The target was a protein-serine/threonine kinase from Mesangiospermae, possibly a single domain of it.

Target sequence: MMEFGARPTERNLLLSAQFLHKELPIRIARRALDLDSLPFGLSHKPAVLKVRDWYLDSFRDIRYFPEVSNQDDELAFTQMIKMIRVRHTNVVPTMALGVQQLKKDLGGTKAFPSGINEIHQFLDRFYMSRIGIRMLIVS

Starting binder sequence: DREKLREVIRHGRRLARLLARRGNVEDARRLTAVLDRIERDPTPAAFPAIIRVLADLVRDGPDDELDEAIADLYFAIVNLRQ

Here is the predicted structure of the unmutated complex.
Amino acid sequence: MMEFGARPTERNLLLSAQFLHKELPIRIARRALDLDSLPFGLSHKPAVLKVRDWYLDSFRDIRYFPEVSNQDDELAFTQMIKMIRVRHTNVVPTMALGVQQLKKDLGGTKAFPSGINEIHQFLDRFYMSRIGIRMLIVS
Amino acid sequence: DREKLREVIRHGRRLARLLARRGNVEDARRLTAVLDRIERDPTPAAFPAIIRVLADLVRDGPDDELDEAIADLYFAIVNLRQ
């Protein structure tokens, strides 16, 4: 049996897909839980629920994807990851809309200065975790 | 759906056992209490309590084995609520 198709690059892509197939659902679930636990009722604003639904759909897509065991599986997995990346294109502006929805519902910003800092701290952690997911996908 | 509820209970009991083995007795007791309530009387009002426990565990930091069990339970809850 000829081994030309098992070059290090192809093997590395397969191993990376197998790793991501295991790890991405975990990381996506942690982000969805972060969105479920945002303070001041932010977790229930329509824009935030929309972002959470994107994460839930992505979690489901990856968990239902079968075992990645060969190059064809890896190619199909990579196509799914590309679609997930597109689904999440607007996370940052959509979360910003969610904060605006909260501010509107609370009657503006005058009773909210310390709450703004707490929300920004949650969002900074959320966005930093997203950077880590993107670094895993590139590799 | 009784099969999906059984999956929530199964994954929840697994996570509780993991927490107890790790010495996290308080979170194991919290989770067990909620699971016992759900088994006796499966109402929609009980599931936010599980989500709160999971969110608290995630904030305690990364742990590979706990994180896998947390994700499994979370997915079972999401699947049940569809």
């Amino acid at each position: 049996m000829m081994e030309f198709g098992a070059r290090p690059t192809e093997r590395n892509l397969l191993l990376s897909a197998q790793f991501l197939h295991k790890e991405l659902p975990i990381r996506i679930a942690r982000r969805a839980l972060d969105l479920d636990s945002l303070p001041f009722g932010l977790s229930h604003k329509p824009a935030v629920l929309k972002v959470r639904d994107w994460y839930l759909d992505s979690f489901r897509d990856i968990r239902y994807f079968p075992e990645v065991s060969n190059q064809d599986d890896e190619l199909a997995f990579t196509q799914m990851i590309k679609m997930i990346r597109v689904r999440h294109t607007n996370v940052v502006p959509t979360m910003a809309l969610g904060v605006q929805q909260l501010k509107k519902d609370l009657g503006g910003t005058k009773a909210f200065p310390s709450g703004i800092n707490e929300i920004h701290q949650f969002l900074d952690r959320f966005y930093m975790s997203r950077i880590g997911i993107r670094m895993l996908i590139v590799s | 759906d009784r099969e999906k509820l059984r999956e929530v209970i199964r994954h929840g009991r697994r996570l509780a056992r993991l927490l107890a083995r790790r010495g996290n007795v308080e979170d194991a007791r919290r989770l067990t209490a909620v699971l016992d309530r759900i088994e006796r009387d499966p109402t929609p009002a009980a599931f936010p309590a599980i989500i709160r426990v999971l969110a608290d565990l995630v904030r305690d930091g990364p742990d590979d084995e706990l994180d896998e069990a947390i994700a499994d339970l979370y997915f079972a809850i999401v699947n049940l609520r569809q």

All structures and changes in binding described here were predicted by a computational model, and none was observed in an experiment.

## Candidate 1

I51Y+L54F+V78K was inferior by the score to the starting design, which served as the first baseline. It put larger, aromatic side chains on binder helix 3 and a positive charge on helix 4. Neither design could be placed reliably on the target, so contacts could not explain the result.

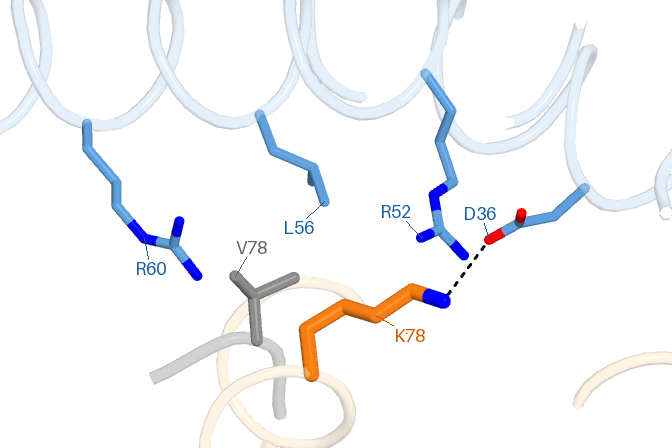
V78K with target Asp36, Arg52, Leu56 and Arg60, showing the old side chain in gray, the new one in orange and target residues in blue. The close-ups each come from a single predicted structure, whose polar contacts are dashed; the text counts only contacts that most of the models share.

## Candidate 2

L54R+Y74P+Q82Y also scored as inferior. Proline may have disrupted binder helix 4, but the binding mode remained uncertain, and its effect could not be separated from those of the new charge on helix 3 and the terminal tyrosine.

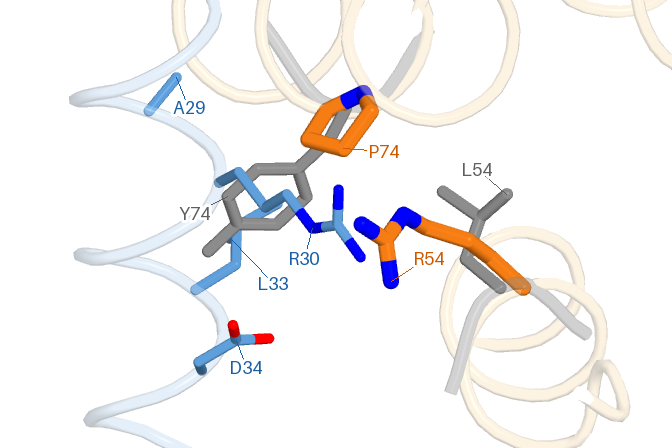
Y74P and L54R with target Ala29, Arg30, Leu33 and Asp34, the old binder overlaid on the new pose.

## Candidate 3

The single edit I51S proved inferior to the baseline. Serine removed hydrophobic bulk from binder helix 3, which might have mattered for folding or for recognition, but no dependable complex emerged to distinguish the two.

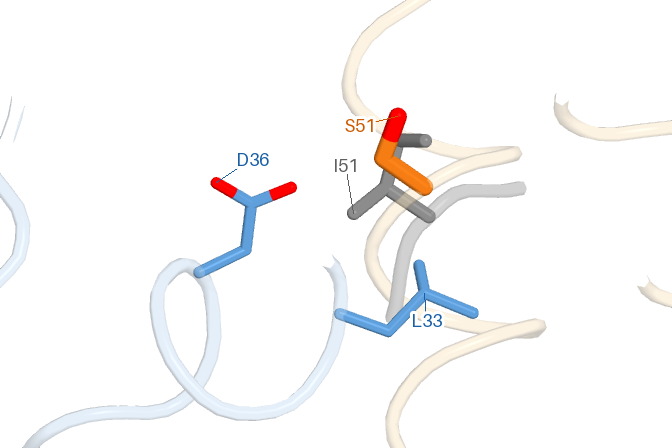
I51S with target Leu33 and Asp36.

## Candidate 4

By the score, V58K was inferior. A compact hydrophobic residue on binder helix 3 became long and charged, and the binder's position stayed too uncertain to reveal a cause.

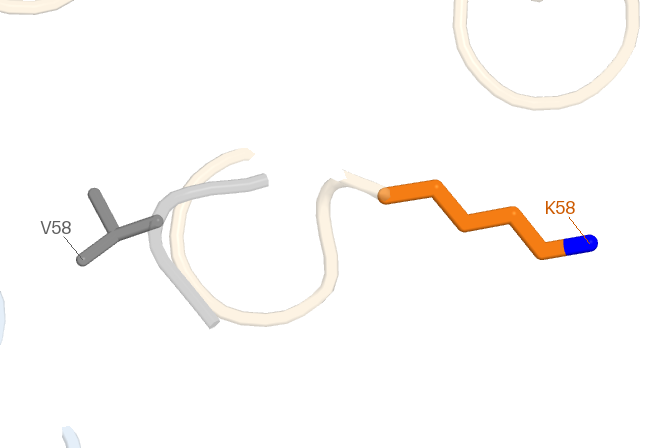
V58K with the old binder overlaid on the new pose and no target residue near enough to draw.

## Candidate 5

P62L+Y74G gave an inferior score. Removing a loop proline and putting glycine into helix 4 could each have made the binder more flexible, although there were no trustworthy contacts to interpret.

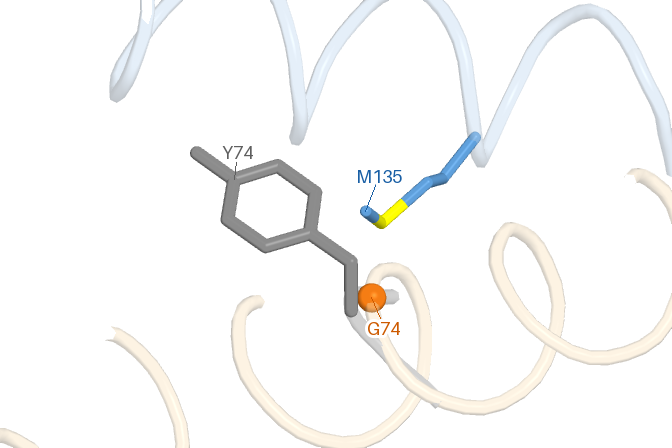
Y74G with target Met135, the old binder overlaid on the new pose.

## Candidate 6

With A55L+A71I, the design was inferior to the baseline. Alanines on binder helices 3 and 4 became larger hydrophobic residues, yet the extra nonpolar surface produced no well-defined complex.

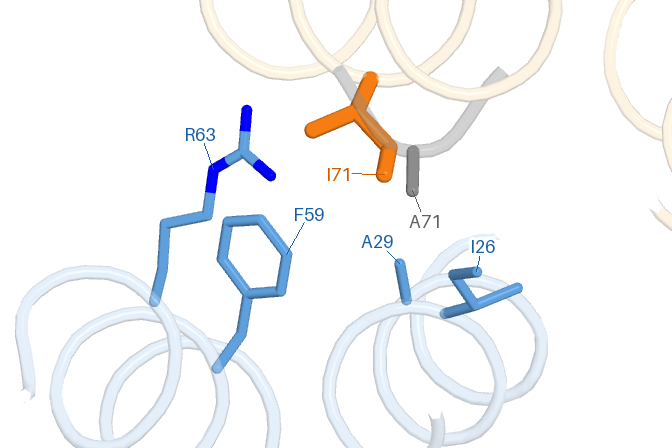
A71I with target Ile26, Ala29, Phe59 and Arg63.

## Candidate 7

R59A+Y74G+F75G was inferior by the score, so the starting design remained the baseline. The binder lost a charge from helix 3 and neighboring aromatic rings from helix 4. Consecutive glycines may have weakened that helix, but the interface was again unresolved.

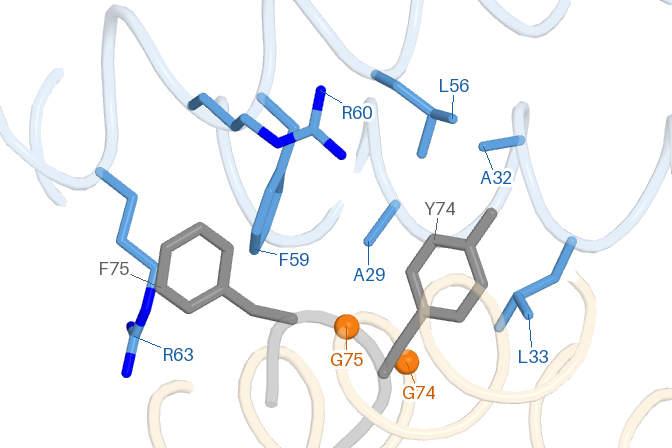
Y74G and F75G with target Ala29, Ala32, Leu33, Leu56, Phe59, Arg60 and Arg63.

## Candidate 8

N24M+N79E was superior by the score, and both edits entered the baseline. The binder now had a credible placement, in which Glu79 on helix 4 formed a salt bridge with target Arg60. Binder Met24, in a loop, made no consistent contact with the target. The new charge pair was therefore the likelier cause, although the edits were not tested separately.

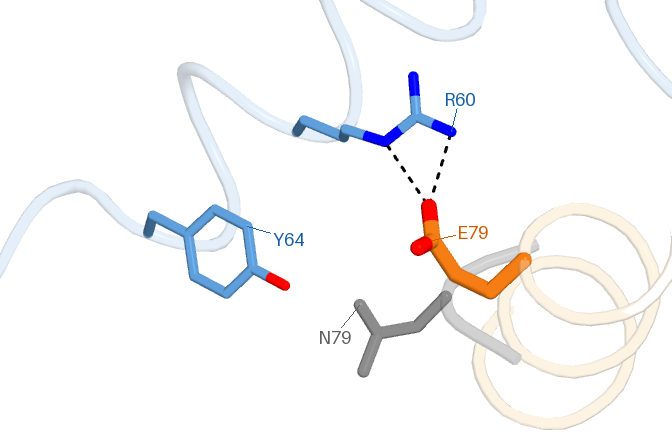
N79E with target Arg60 and Tyr64.

## Candidate 9

Against this new baseline, E79A was far inferior. Alanine removed the carboxylate that had paired with target Arg60, and the binder lost its defined placement despite keeping Met24. This supported the inference that binder Glu79 helped anchor the complex.

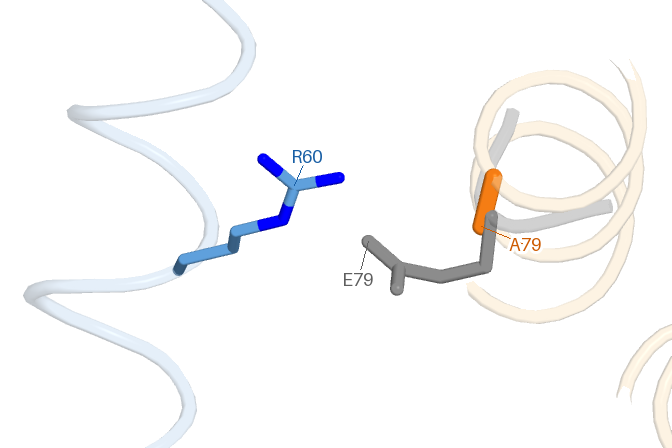
E79A with target Arg60.

## Candidate 10

The charge reversal D64R scored as far superior and was carried forward. On binder helix 4, Asp64 had sat close to target Glu23, negative against negative. Arg64 instead formed a salt bridge with Glu23, hydrogen-bonded to the backbone of target Lys22 and rested against target Ile26.

Target Arg30 lost its hydrogen bond and packing with binder Val58, as well as its salt bridge with binder Asp67. Turning repulsion into attraction apparently outweighed those losses.

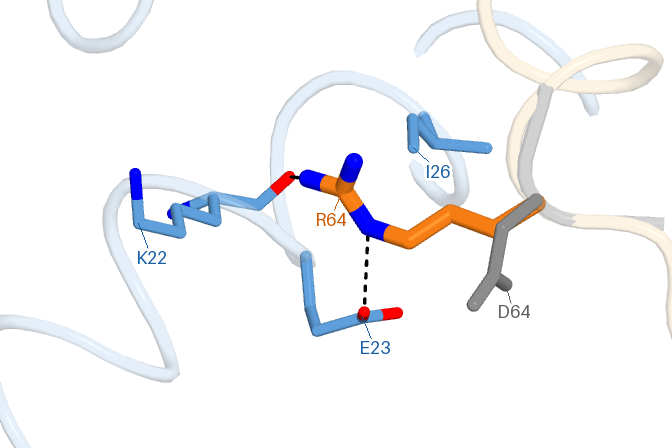
D64R with target Lys22, Glu23 and Ile26.

## Candidate 11

Y74W was far inferior by the score. Tyr74 on binder helix 4 had lain against target Ala32, Leu33 and Asp36, hydrogen-bonding to Asp36 and the Ala32 backbone. Tryptophan kept the packing with target Ala32 and Leu33 and reached Ala29, Leu56 and Phe59, but made neither hydrogen bond.

Binder Arg81 also lost its salt bridge with target Asp36, while binder Ile51 and Val58 gained packing. Broader nonpolar contact seemed a poor substitute for the polar interactions here.

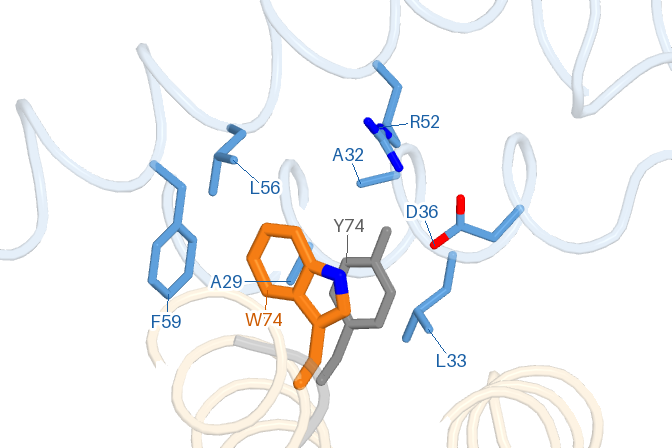
Y74W with target Ala29, Ala32, Leu33, Asp36, Leu56 and Phe59.

## Candidate 12

D67K proved inferior to the baseline. Asp67 on binder helix 4 had only grazed target Ile26, whereas the longer lysine packed against it, and binder Val58 regained contact with target Arg30. However, binder Arg64 lost its own packing with Ile26. The neighboring positive side chains may have competed for that surface, but the contacts gave no clear explanation.

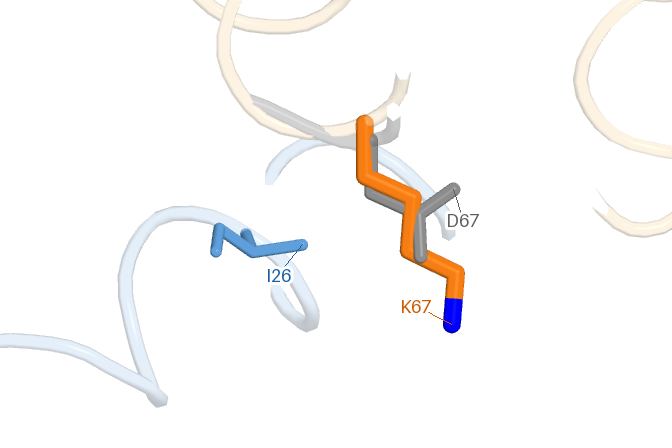
D67K with target Ile26.

## Candidate 13

The score for D72S+F75V+E79R was far inferior. On binder helix 4, Ser72 lost the aspartate's salt bridge with target Arg63, and Arg79 lost the glutamate's with target Arg60. Binder Phe75 had touched target Phe59, Arg60 and Tyr64, while valine reached only Phe59. Charge pairing and packing suffered together, so no single edit could be blamed.

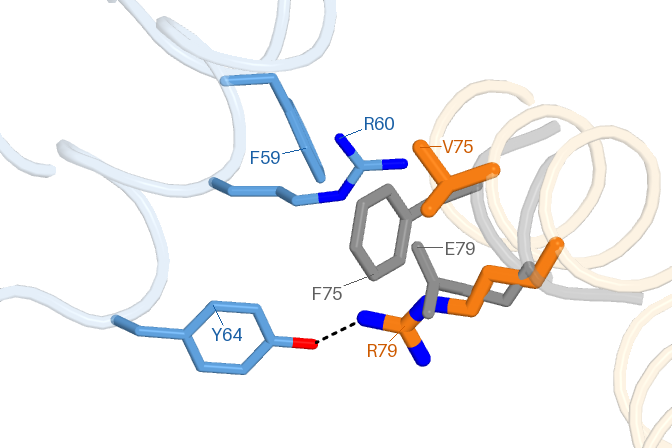
F75V and E79R with target Phe59, Arg60 and Tyr64.

## Candidate 14

I70V+Y74H, both on binder helix 4, scored as inferior. Position 70 only brushed target Leu33 with either side chain. Binder His74 preserved the tyrosine's packing and its hydrogen bond to target Asp36, but missed the backbone of target Ala32.

Binder Arg81 again lost its salt bridge with Asp36, and the packing of helix 3 rearranged. As with tryptophan, the result suggested that the reach of tyrosine's hydroxyl mattered, though I70V might have contributed.

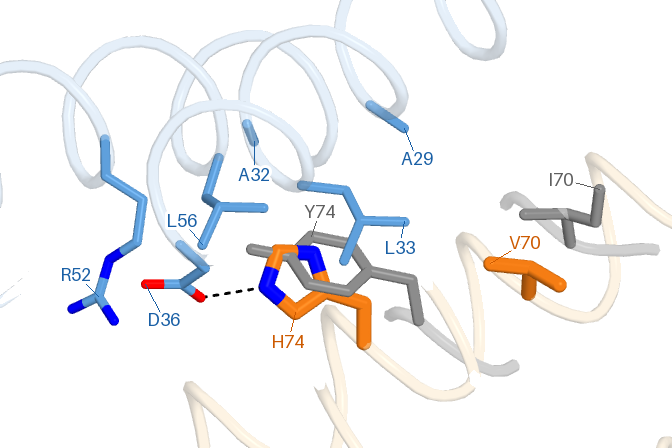
Y74H and I70V with target Ala29, Ala32, Leu33, Asp36, Arg52 and Leu56.

## Candidate 15

D41G+D67K+Q82R was superior by the score, and all three edits were kept. At the binder's C-terminus, Gln82 had made only glancing contact with target Arg60. Arg82 lay against target Asp53 and Leu56 and formed a salt bridge with Asp57, bringing positive charge to an acidic patch.

Binder Gly41, in a loop, had no persistent target contact, and Lys67 packed against target Ile26. Binder Val58 regained target Arg30, while binder Arg81 lost both its salt bridge with target Asp36 and its unfavorable closeness to target Arg52. Since D67K alone had been inferior, Arg82 was the most plausible source of the gain, although it was not isolated.

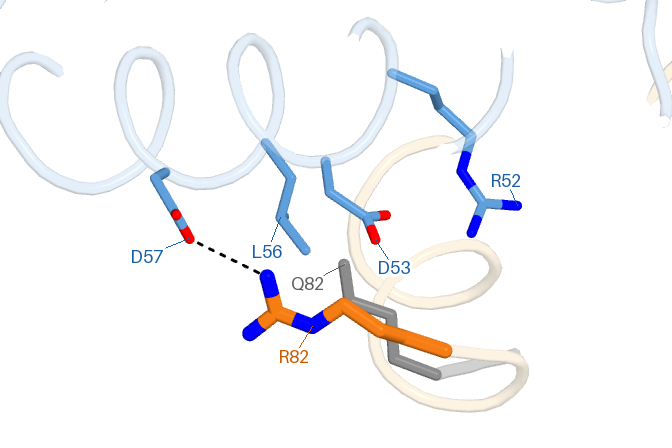
Q82R with target Arg52, Asp53, Leu56 and Asp57, the old binder overlaid on the new pose.

## Candidate 16

E68S earned a superior score and joined the baseline. Glu68 on binder helix 4 had leaned against target Ile26, a hydrophobic partner with little to offer a carboxylate. Ser68 instead made hydrogen bonds with target Arg63, including a backbone interaction. A short polar side chain appeared to suit this spot better.

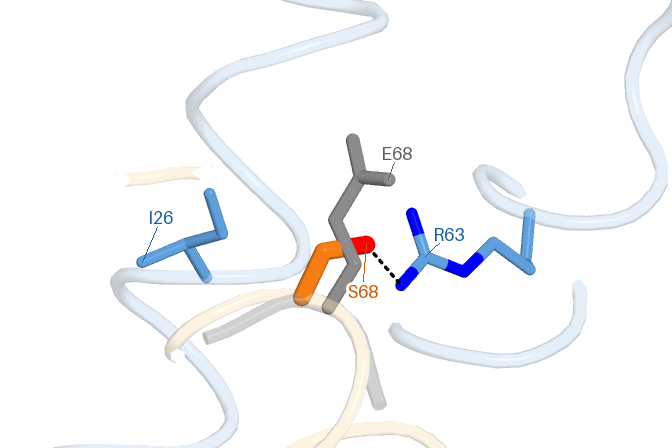
E68S with target Ile26 and Arg63.

## Candidate 17

F75L was far inferior to the baseline. By this stage, Phe75 on binder helix 4 was nestled among target Ile28, Ala29, Ala32, Tyr55, Leu56 and Phe59. With leucine, the binder could no longer be placed reliably. Hydrophobicity alone seemed insufficient, probably because the pocket called for the size and flat shape of the ring.

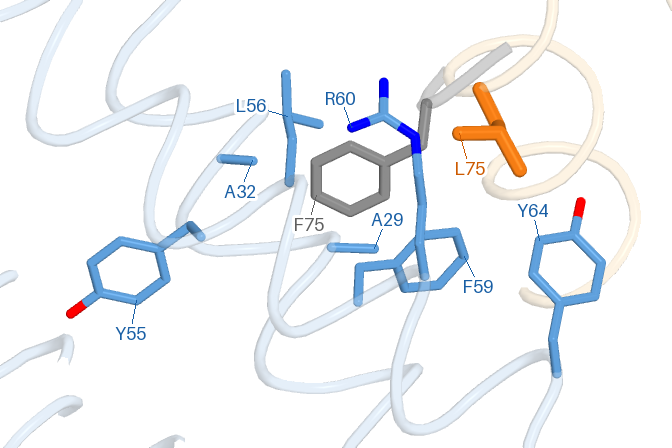
F75L with target Ala29, Ala32, Tyr55, Leu56, Phe59, Arg60 and Tyr64.

## Candidate 18

By the score, A71G was inferior. Ala71 on binder helix 4 had packed against target Phe59, whereas glycine only skimmed target Ala29 and Phe59. Binder Arg64 regained contact with target Ile26, but this presumably did not offset the missing methyl group and glycine's weaker tendency to form helices.

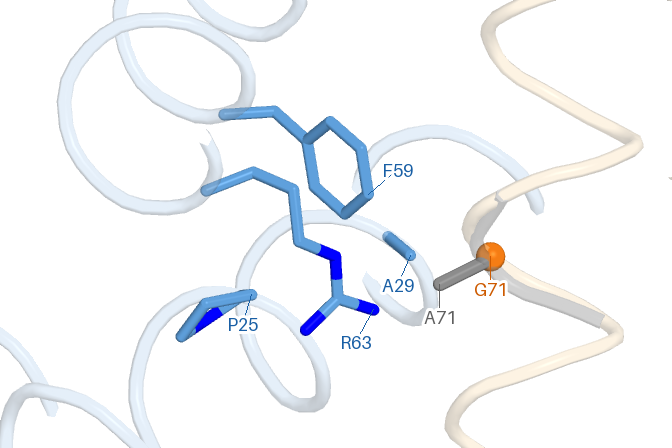
A71G with target Pro25, Ala29, Phe59 and Arg63.

## Candidate 19

A71E scored as far inferior. In place of alanine's contact with target Phe59, glutamate touched target Pro25 and Ile26, hydrogen-bonded to the Ile26 backbone and formed a salt bridge with target Arg63.

The binder shifted, however. Although its Ile51 and Tyr74 gained packing, its Ser68 lost the hydrogen bonds to target Arg63, and Tyr74 lost the bond to the backbone of target Ala32. Accommodating a larger, charged residue apparently cost more than the new contacts returned.

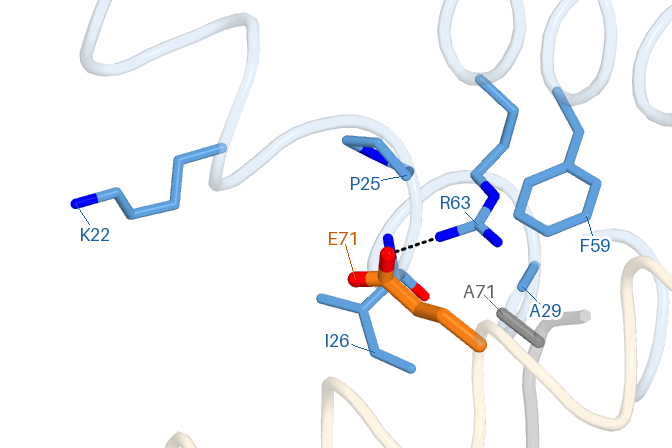
A71E with target Lys22, Pro25, Ile26, Ala29, Phe59 and Arg63.

## What the predictions favored

Candidate 16 was the best design overall and was far superior to the start by the score. It carried N24M+D41G+D64R+D67K+E68S+N79E+Q82R, and its interface was predicted with confidence.

Final binder sequence: DREKLREVIRHGRRLARLLARRGMVEDARRLTAVLDRIERGPTPAAFPAIIRVLADLVRDGPDRELKSAIADLYFAIVELRR

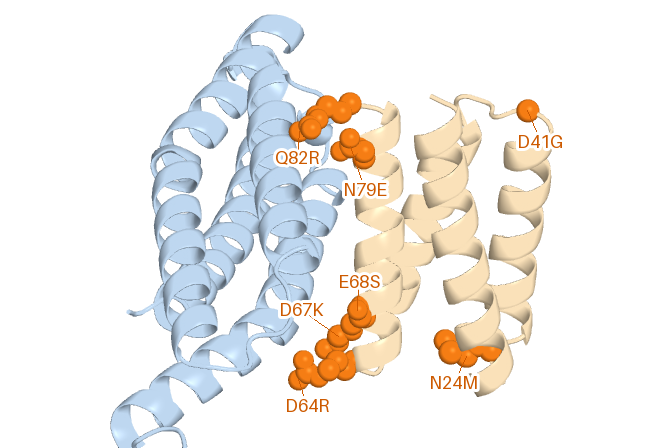
The whole final complex, with the target in pale blue, the binder in pale orange and side chains that differ from the start as orange spheres.

The predictions favored an interface centered on binder helix 4. Phe75 filled the target's hydrophobic pocket, Tyr74 combined packing with hydrogen bonds to target Ala32 and Asp36, and the small Ala71 fitted against target Phe59. Binder Val78 added packing, as did Ile51, Leu54 and Val58 from helix 3.

Around this center, the predictions favored complementary charges: binder Arg64 opposite target Glu23, binder Asp72 and Glu79 opposite target Arg63 and Arg60, and probably binder Arg82 opposite target Asp57. A short hydrogen-bonding serine was preferred to glutamate at binder position 68.

For predicted binding, the choices to avoid in the binder were an acid at 64, loss of the acid at 79, a smaller aliphatic residue at 75, a ring lacking tyrosine's hydroxyl at 74, and either glycine or a long acidic side chain at 71.